# Shaping a nanobody against an M23 family metallopeptidase

Our starting design is a nanobody that sits on a patch made mostly of loops on its target, an M23 family metallopeptidase from Bacillaceae. Every structure and outcome here is a computed prediction, untested by experiment.

Target sequence: MFIRPSKGKIISGFRTKRRPNHHGIDIAQSGKINILAVANGKVSRSYTSKSYGEVIFVVHHINGQTWETVYSHLELGTRKVKVNQLVKQGQLLGYMGDTGYASRQHLHFELHKGRWNFNKTNAVNPLDFIES

Starting nanobody: EVQLVESGGGLVQAGGSLRLSCAASGRGIIVNIWGWFRQAPGKERTFVARIKAGSGSTYYADSVKGRFTISRDNAKNTVYLQMNSLKPEDTAIYYCAAKAKDGYGRYGMYWGQGTQVTVSS

Structure prediction before any mutation:
Amino acid sequence: MFIRPSKGKIISGFRTKRRPNHHGIDIAQSGKINILAVANGKVSRSYTSKSYGEVIFVVHHINGQTWETVYSHLELGTRKVKVNQLVKQGQLLGYMGDTGYASRQHLHFELHKGRWNFNKTNAVNPLDFIES
Amino acid sequence: EVQLVESGGGLVQAGGSLRLSCAASGRGIIVNIWGWFRQAPGKERTFVARIKAGSGSTYYADSVKGRFTISRDNAKNTVYLQMNSLKPEDTAIYYCAAKAKDGYGRYGMYWGQGTQVTVSS
């Protein structure tokens, strides 16, 4: 079971007609907004990406299924976790920002059933799996 | 193409000061966020400070609060890091980072080549 990764309004959905290559959801809220781990896991990546900006990847193993989550566009300098660090559900990962390919403050959140890969072949609609 | 070039590194005694600069170049570039990161020998690159170019809002790593000051000059497309009360553990390669909009209207994250700071005891 996955919690919501942040407060805010969903401003862009997964692989919509207007954005068929949008492999996650965008959640927006003004102010200082916590970004939370959606489940227990282990940080697989924590770095600055040209496109994702400040980004954290977390691998989860739940009931024999591997998942990977991506938390993008975090505020510069606010990533709180390092590669290989264990995290608990609800743990603060950083703050919502606008780094990378973001024109305004939001979280770009991806959920992969399996491991993340460059072609995003394991990406699924997070709205089918996270709490409302 | 967006390029960031750091300067101002060098050798300094513990307790001393240095001022780093980083200039951004590229046709039509607009920098939105400046950051400084550092990488000590054998360690990961870590965050030092950032400033938002528009608002001037700053944020610092705990290890440098009160000793380092980040500032910018929007007219020169330049960010500065004033480093006071330097300690041997501040020894690192310092990297400038920026979120910027290029001349084609595309946002991206960019890095400089780094400048060495060495603090002797």
């Amino acid at each position: 079971m996955f919690i919501r990764p942040s407060k805010g309004k969903i401003i862009s959905g997964f692989r919509t007609k207007r954005r068929p290559n949008h492999h996650g959801i965008d959640i927006a809220q003004s102010g200082k907004i916590n970004i939370l781990a959606v489940a227990n896991g282990k940080v697989s990546r924590s770095y600055t990406s040209k496109s994702y900006g400040e980004v954290i990847f977390v691998v989860h193993h739940i009931n024999g299924q591997t998942w990977e989550t991506v938390y993008s566009h975090l505020e510069l300098g606010t990533r709180k976790v390092k590669v290989n660090q264990l995290v608990k559900q609800g743990q603060l990962l950083g703050y919502m920002g606008d780094t990378g390919y973001a024109s305004r403050q939001h979280l770009h959140f991806e959920l992969h059933k399996g491991r993340w890969n460059f072609n995003k072949t394991n990406a699924v609609n997070p709205l089918d799996f996270i709490e409302s | 193409e967006v390029q960031l070039v750091e300067s101002g590194g060098g050798l300094v005694q513990a307790g001393g000061s240095l001022r780093l600069s980083c200039a951004a170049s590229g046709r039509g570039i607009i920098v939105n966020i400046w950051g400084w990161f550092r990488q000590a020998p054998g360690k990961e690159r870590t965050f030092v400070a950032r400033i938002k170019a528009g608002s001037g809002s700053t944020y610092y790593a705990d290890s440098v609060k009160g000793r380092f000051t980040i500032s910018r000059d929007n007219a020169k497309n330049t960010v500065y890091l004033q480093m006071n009360s330097l300690k041997p553990e501040d020894t690192a390669i310092y990297y400038c980072a920026a979120k910027a909009k290029d001349g084609y209207g595309r946002y991206g994250m960019y890095w400089g080549q780094g400048t060495q700071v060495t603090v002797s005891s």

Numbering runs sequentially along each chain, and residues are the nanobody's unless marked as the target's.

Ile33, Phe37, Phe47, Arg50 and Tyr59 gather around the target's Leu76 loop. In CDR3, Lys99 pairs with target Asp98, while Met109 lies between target Lys50 and Thr99. Framework Trp111 rests on target Thr48. Each design is compared with the best so far, the parent sequence, which is replaced only when improved upon.

## p.Tyr59Phe and p.Tyr107Asp

Tyr59 lies against target Gly77 and Thr78, and Tyr107 against target Ser103. Will the target be bound less tightly after these mutations?

Yes, far less tightly, the prediction says. No reliable pose emerges, so contacts cannot tell us why.

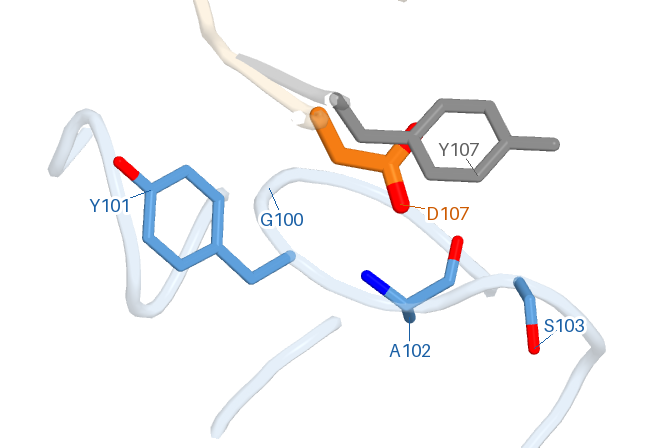
Here p.Tyr107Asp is overlaid on the parent pose near target Tyr101 and Ser103, with the old side chain gray, the new orange and target residues blue. Dashes in these pictures mark polar contacts in a single prediction; only those that persist from model to model count as bonds in the text.

## p.Ile33Gln and p.Lys99Asn

Ile33 in CDR1 touches target Leu76. Lys99, besides its salt bridge, hydrogen-bonds to the target backbone at Asp98 and Ala102. Is binding preserved when both change?

Preserved and greatly improved, as modelled, and this becomes the parent sequence. Gln33 keeps the leucine contact and hydrogen-bonds to target Asp98, which now pairs with the nanobody's Lys52. Asn99 bonds to the target backbone at Asp98 and Gly100. This polar network probably outweighs some packing lost by Tyr107 and Met109, though neither mutation can take sole credit.

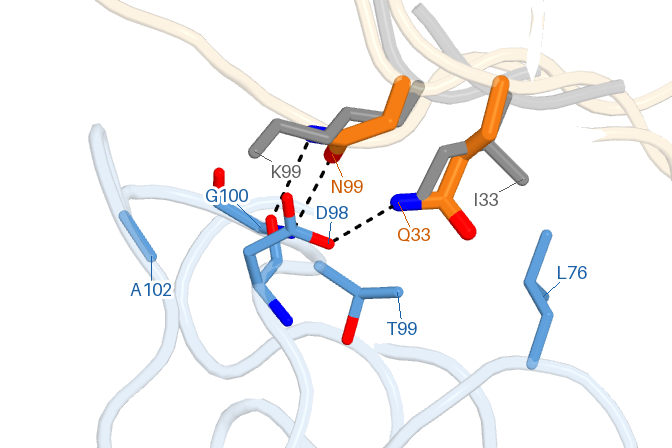
The mutations p.Lys99Asn and p.Ile33Gln appear with target Leu76, Asp98 and Gly100.

## p.Tyr107Ser and p.Met109Ser

Tyr107 now only grazes the target's Tyr101 loop. Met109 nestles against target Thr48, Leu76 and Thr99, and its backbone bonds to that of target Lys50. So, two serines: good idea or bad?

Bad idea; predicted binding drops steeply. The pose is uncertain, but serine is probably too short to replace methionine's packing.

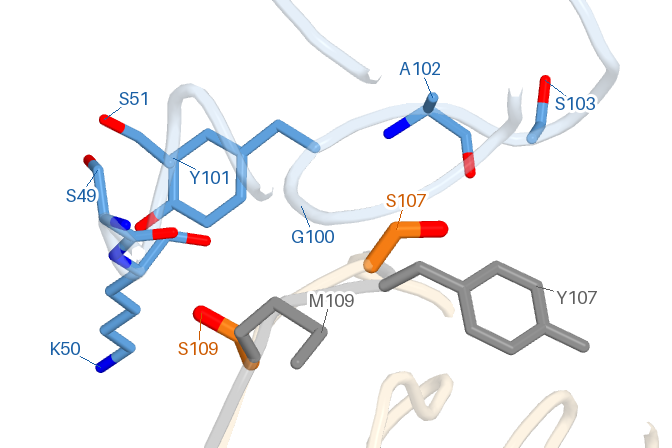
Both p.Met109Ser and p.Tyr107Ser are overlaid on the parent pose near target Lys50 and Tyr101.

## p.Tyr59Trp and p.Met109Tyr

Tyr59 touches target Gly77, and Met109 reaches target Thr48 and Leu76. Are bulkier side chains an upgrade or a downgrade?

A large computed downgrade, with no dependable pose. Either ring might crowd the interface.

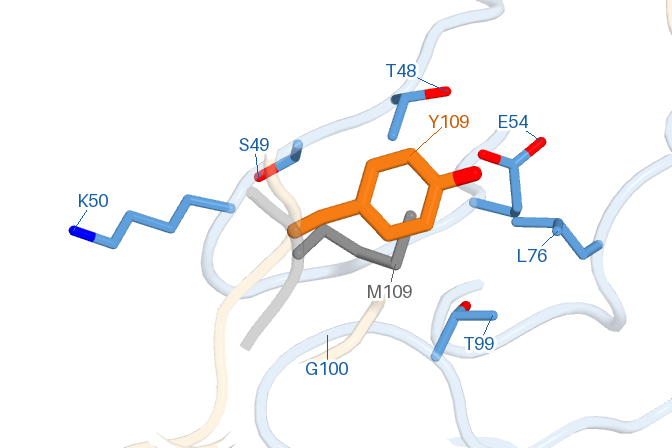
The mutation p.Met109Tyr appears among target Thr48, Lys50, Leu76 and Thr99.

## p.Asn32Tyr and p.Met109Asn

Asn32 in CDR1 brushes target Asp98, while Met109 provides nonpolar contact with target Leu76. Where does this design stand relative to the parent sequence?

Far behind in predicted binding. The nanobody sits differently, with Asn109 hydrogen-bonding to target Glu54 and Tyr32 finding no lasting contact. The new bond seems a poor trade for the earlier packing.

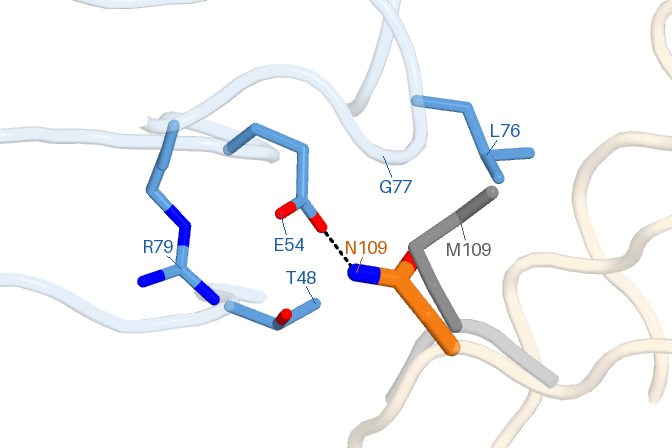
With the parent overlaid on the new pose, p.Met109Asn appears near target Thr48, Glu54 and Leu76.

## p.Lys52Asn and p.Arg106Leu

Lys52 in CDR2 forms salt bridges with target Glu75 and Asp98, and Arg106 in CDR3 leans on target Tyr101. Will the target be held less tightly without these charges?

Yes, much less tightly, by prediction. Losing the salt bridges is a plausible cause, but there is no trustworthy pose to check.

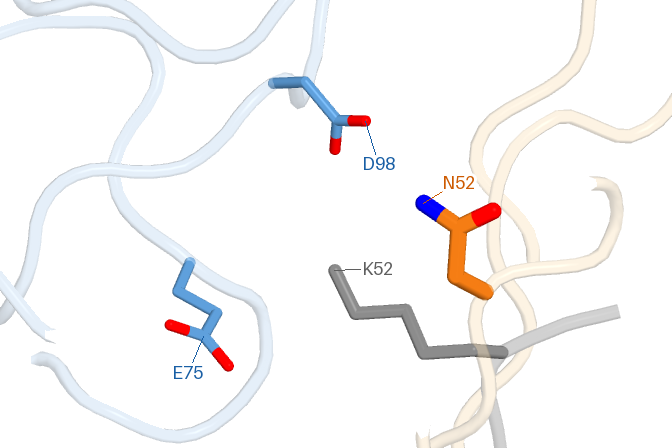
The mutation p.Lys52Asn is drawn beside target Glu75 and Asp98.

## p.Arg50Met and p.Gly108Ala

Arg50 in CDR2 pairs with target Glu75 and touches target Leu76. Gly108 skims target Lys50, Gly100 and Tyr101. Does binding survive these mutations?

Yes, predicted binding is essentially preserved, and the parent sequence stays. Met50 keeps the leucine contact, and Ala108 settles against target Lys50 and Tyr101. Perhaps the lost salt bridge matters little, or the new packing offsets it.

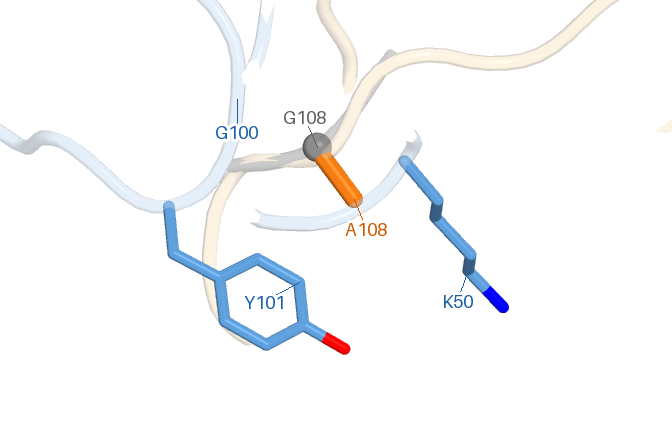
Target Lys50, Gly100 and Tyr101 are shown with p.Gly108Ala.

## p.Gly35Ile and p.Arg106Val

Gly35 in CDR1 scarcely reaches target Leu76, and Arg106 rests on target Tyr101. Branched side chains here: good idea or bad?

Bad idea; modelled affinity falls sharply, and no clear pose remains. Position 35 may lack room for isoleucine, although valine could share the blame.

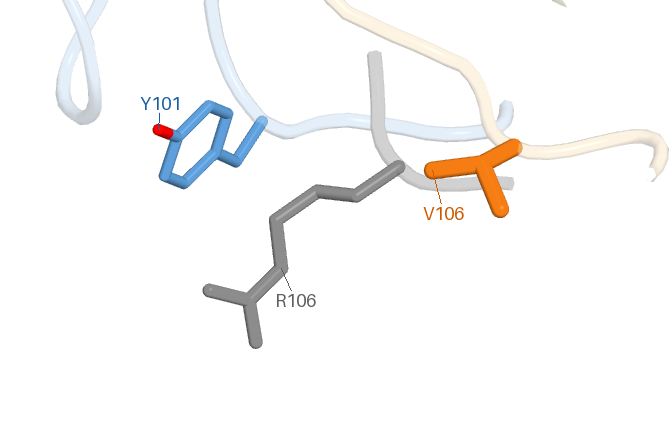
The mutation p.Arg106Val is shown beside target Tyr101.

## p.Gly35Leu and p.Asn99His

Gly35 lies at the edge of target Leu76, while Asn99 holds the target backbone at Asp98 and Gly100. Is enlarging both an upgrade or a downgrade?

A severe predicted downgrade. Without a settled pose, we can only suspect crowding or broken hydrogen bonds.

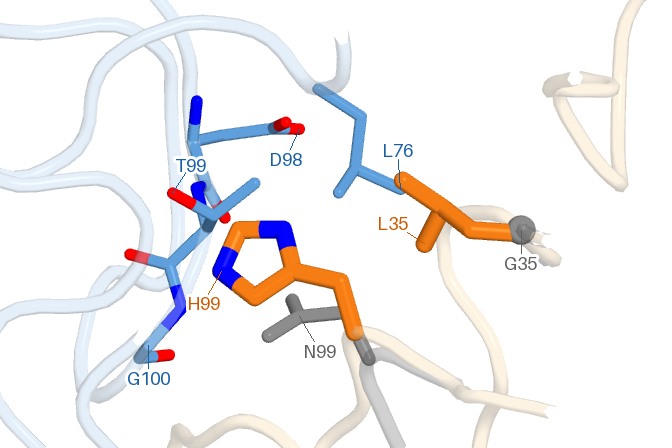
Both p.Asn99His and p.Gly35Leu are overlaid on the parent pose near target Leu76, Asp98 and Gly100.

## p.Asn99Ser and p.Arg106Lys

Asn99 bonds to the target's Asp98 loop, and Arg106 meets target Tyr101. Where would you place this design against the parent sequence?

Behind it in computed binding. Lys106 keeps the tyrosine contact and Tyr107 gains packing, but Ser99 hardly reaches the loop, and Lys52 loses its bridge to target Asp98. Serine is probably too short to sustain the network.

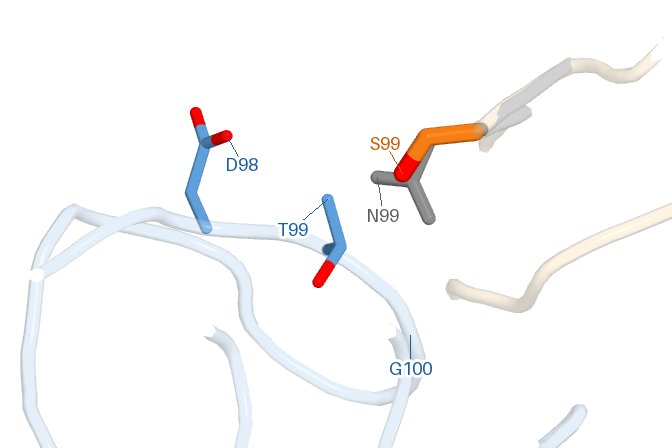
The mutation p.Asn99Ser appears with target Asp98, Thr99 and Gly100.

## p.Asn32Phe and p.Gln33Val

Asn32 lightly touches target Asp98, and Gln33 hydrogen-bonds to it. Will two nonpolar replacements loosen the grip?

Yes, the predicted loss is large, and the placement is unresolved. Valine cannot supply glutamine's hydrogen bond, which may be part of the reason.

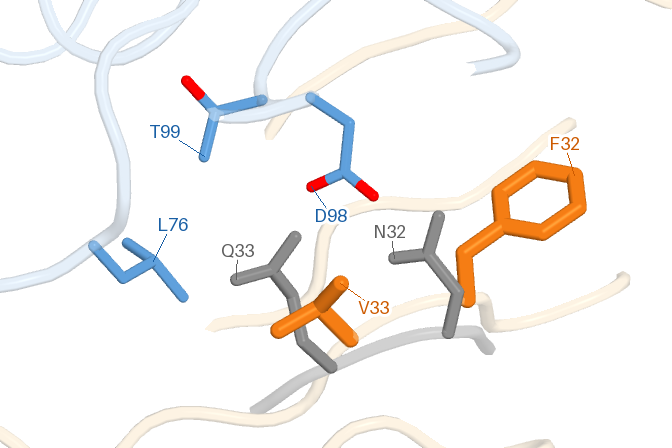
Target Leu76, Asp98 and Thr99 accompany p.Gln33Val and p.Asn32Phe.

## p.Gln33Lys and p.Met109Thr

Gln33 bonds to target Asp98, and both it and Met109 touch target Leu76. Is binding preserved with lysine and threonine?

No, it is expected to be greatly reduced, with no convincing pose. Any attraction between lysine and the aspartate may be outweighed by poor fit or threonine's shorter reach.

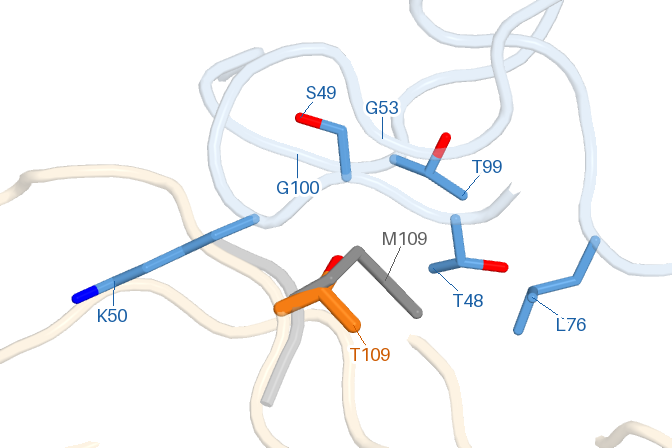
Here p.Met109Thr is overlaid on the parent pose near target Thr48, Lys50 and Leu76.

## p.Gly108Leu and p.Tyr110Asn

In CDR3, Gly108 just brushes target Lys50, while Tyr110 lies against it. Good idea or bad to change both?

Good idea; predicted affinity rises, and both mutations join the parent sequence. Leu108 presses against target Lys50 and Ser51, while Asn110 makes no consistent contact. Leucine plausibly suits the lysine's hydrocarbon stem, though its effect is not isolated.

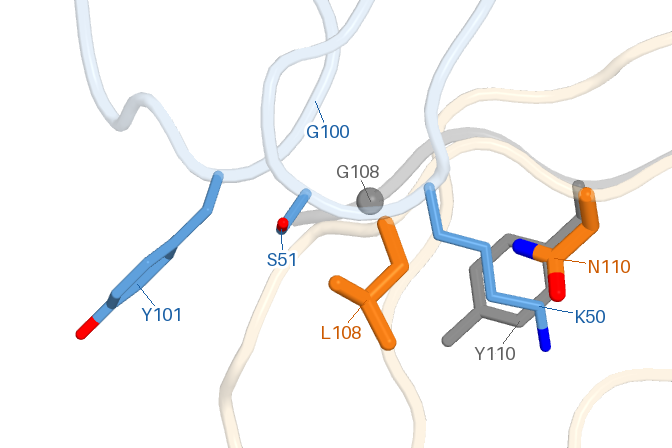
The mutations p.Gly108Leu and p.Tyr110Asn appear with target Lys50, Ser51 and Tyr101.

## p.Gln33Arg and p.Asn99Ile

Gln33 bonds to the side chain of target Asp98, and Asn99 to its backbone. Is replacing both amides an upgrade or a downgrade?

A steep downgrade in the model. The pose is in doubt, but isoleucine's side chain cannot hydrogen-bond, and arginine may be too long.

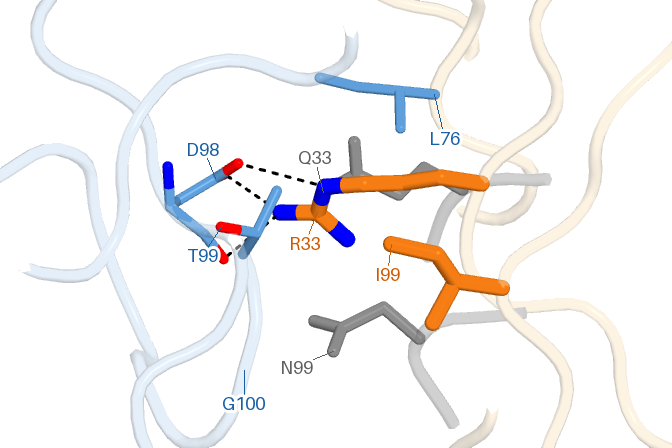
Both p.Gln33Arg and p.Asn99Ile are drawn with target Leu76, Asp98 and Gly100.

## p.Asn99Lys and p.Arg106Met

Asn99 holds the target backbone at Asp98 and Gly100, and Arg106 contacts target Tyr101. With the original lysine back and methionine at 106, where does this design stand?

Far behind the parent sequence in predicted binding, with no assured pose. That fits a preference for asparagine at 99, although losing Arg106 may also matter.

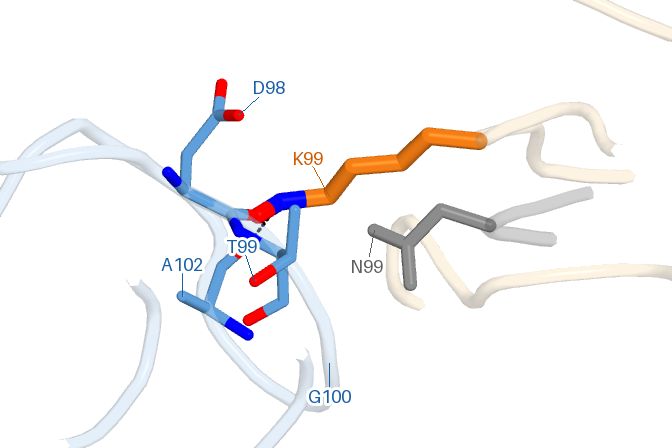
The mutation p.Asn99Lys appears near target Asp98, Gly100 and Ala102.

## p.Arg50Gly and p.Tyr59Asn

In CDR2, Arg50 bridges to target Glu75 and leans on target Leu76, while Tyr59 covers target Gly77. Will smaller residues bind the target less tightly?

No, more tightly, according to the prediction, and both are kept. Gly50 makes only glancing contact with target Leu76, but Asn59 hydrogen-bonds to that residue's backbone. Removing bulk may let this bond form, though the two contributions cannot be separated.

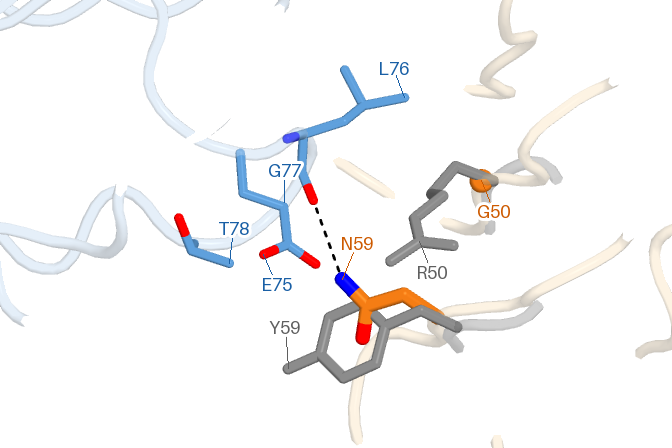
Both p.Tyr59Asn and p.Arg50Gly appear with target Glu75, Leu76 and Gly77.

## What this target asks of a binder

The best design carries p.Ile33Gln, p.Arg50Gly, p.Tyr59Asn, p.Lys99Asn, p.Gly108Leu and p.Tyr110Asn. It is predicted to bind far better than the start, through a confidently modelled interface.

Final nanobody: EVQLVESGGGLVQAGGSLRLSCAASGRGIIVNQWGWFRQAPGKERTFVAGIKAGSGSTNYADSVKGRFTISRDNAKNTVYLQMNSLKPEDTAIYYCAANAKDGYGRYLMNWGQGTQVTVSS

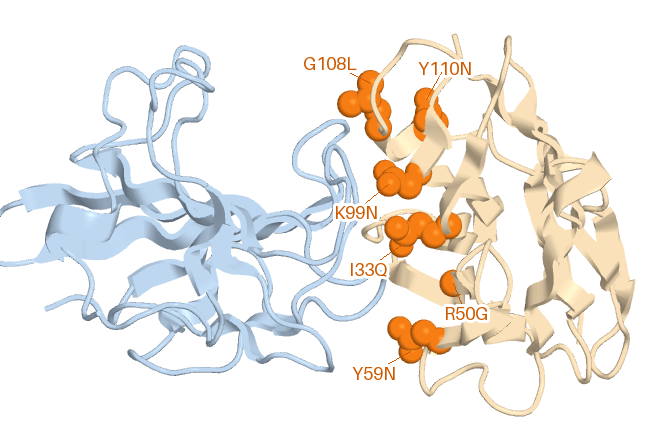
The whole complex shows the target in pale blue and the nanobody in pale orange, with mutated side chains as orange spheres.

The predictions favor a polar network around target Asp98, with amides at 33 and 99 and a positive Lys52. They favor nonpolar packing on either side: Phe37 and Phe47 on target Leu76, and Leu108, Met109 and Trp111 along the target stretch from Thr48 to Ser51. Asn59, introduced with Gly50, adds a bond to the target backbone, while Arg106 and the backbone of Tyr107 hold target Tyr101. The Arg50 salt bridge appears dispensable.

They argue against replacing Gln33, Lys52, Asn99, Arg106 or Met109, and against bulk at 32 or 35, though each warning rests on paired mutations.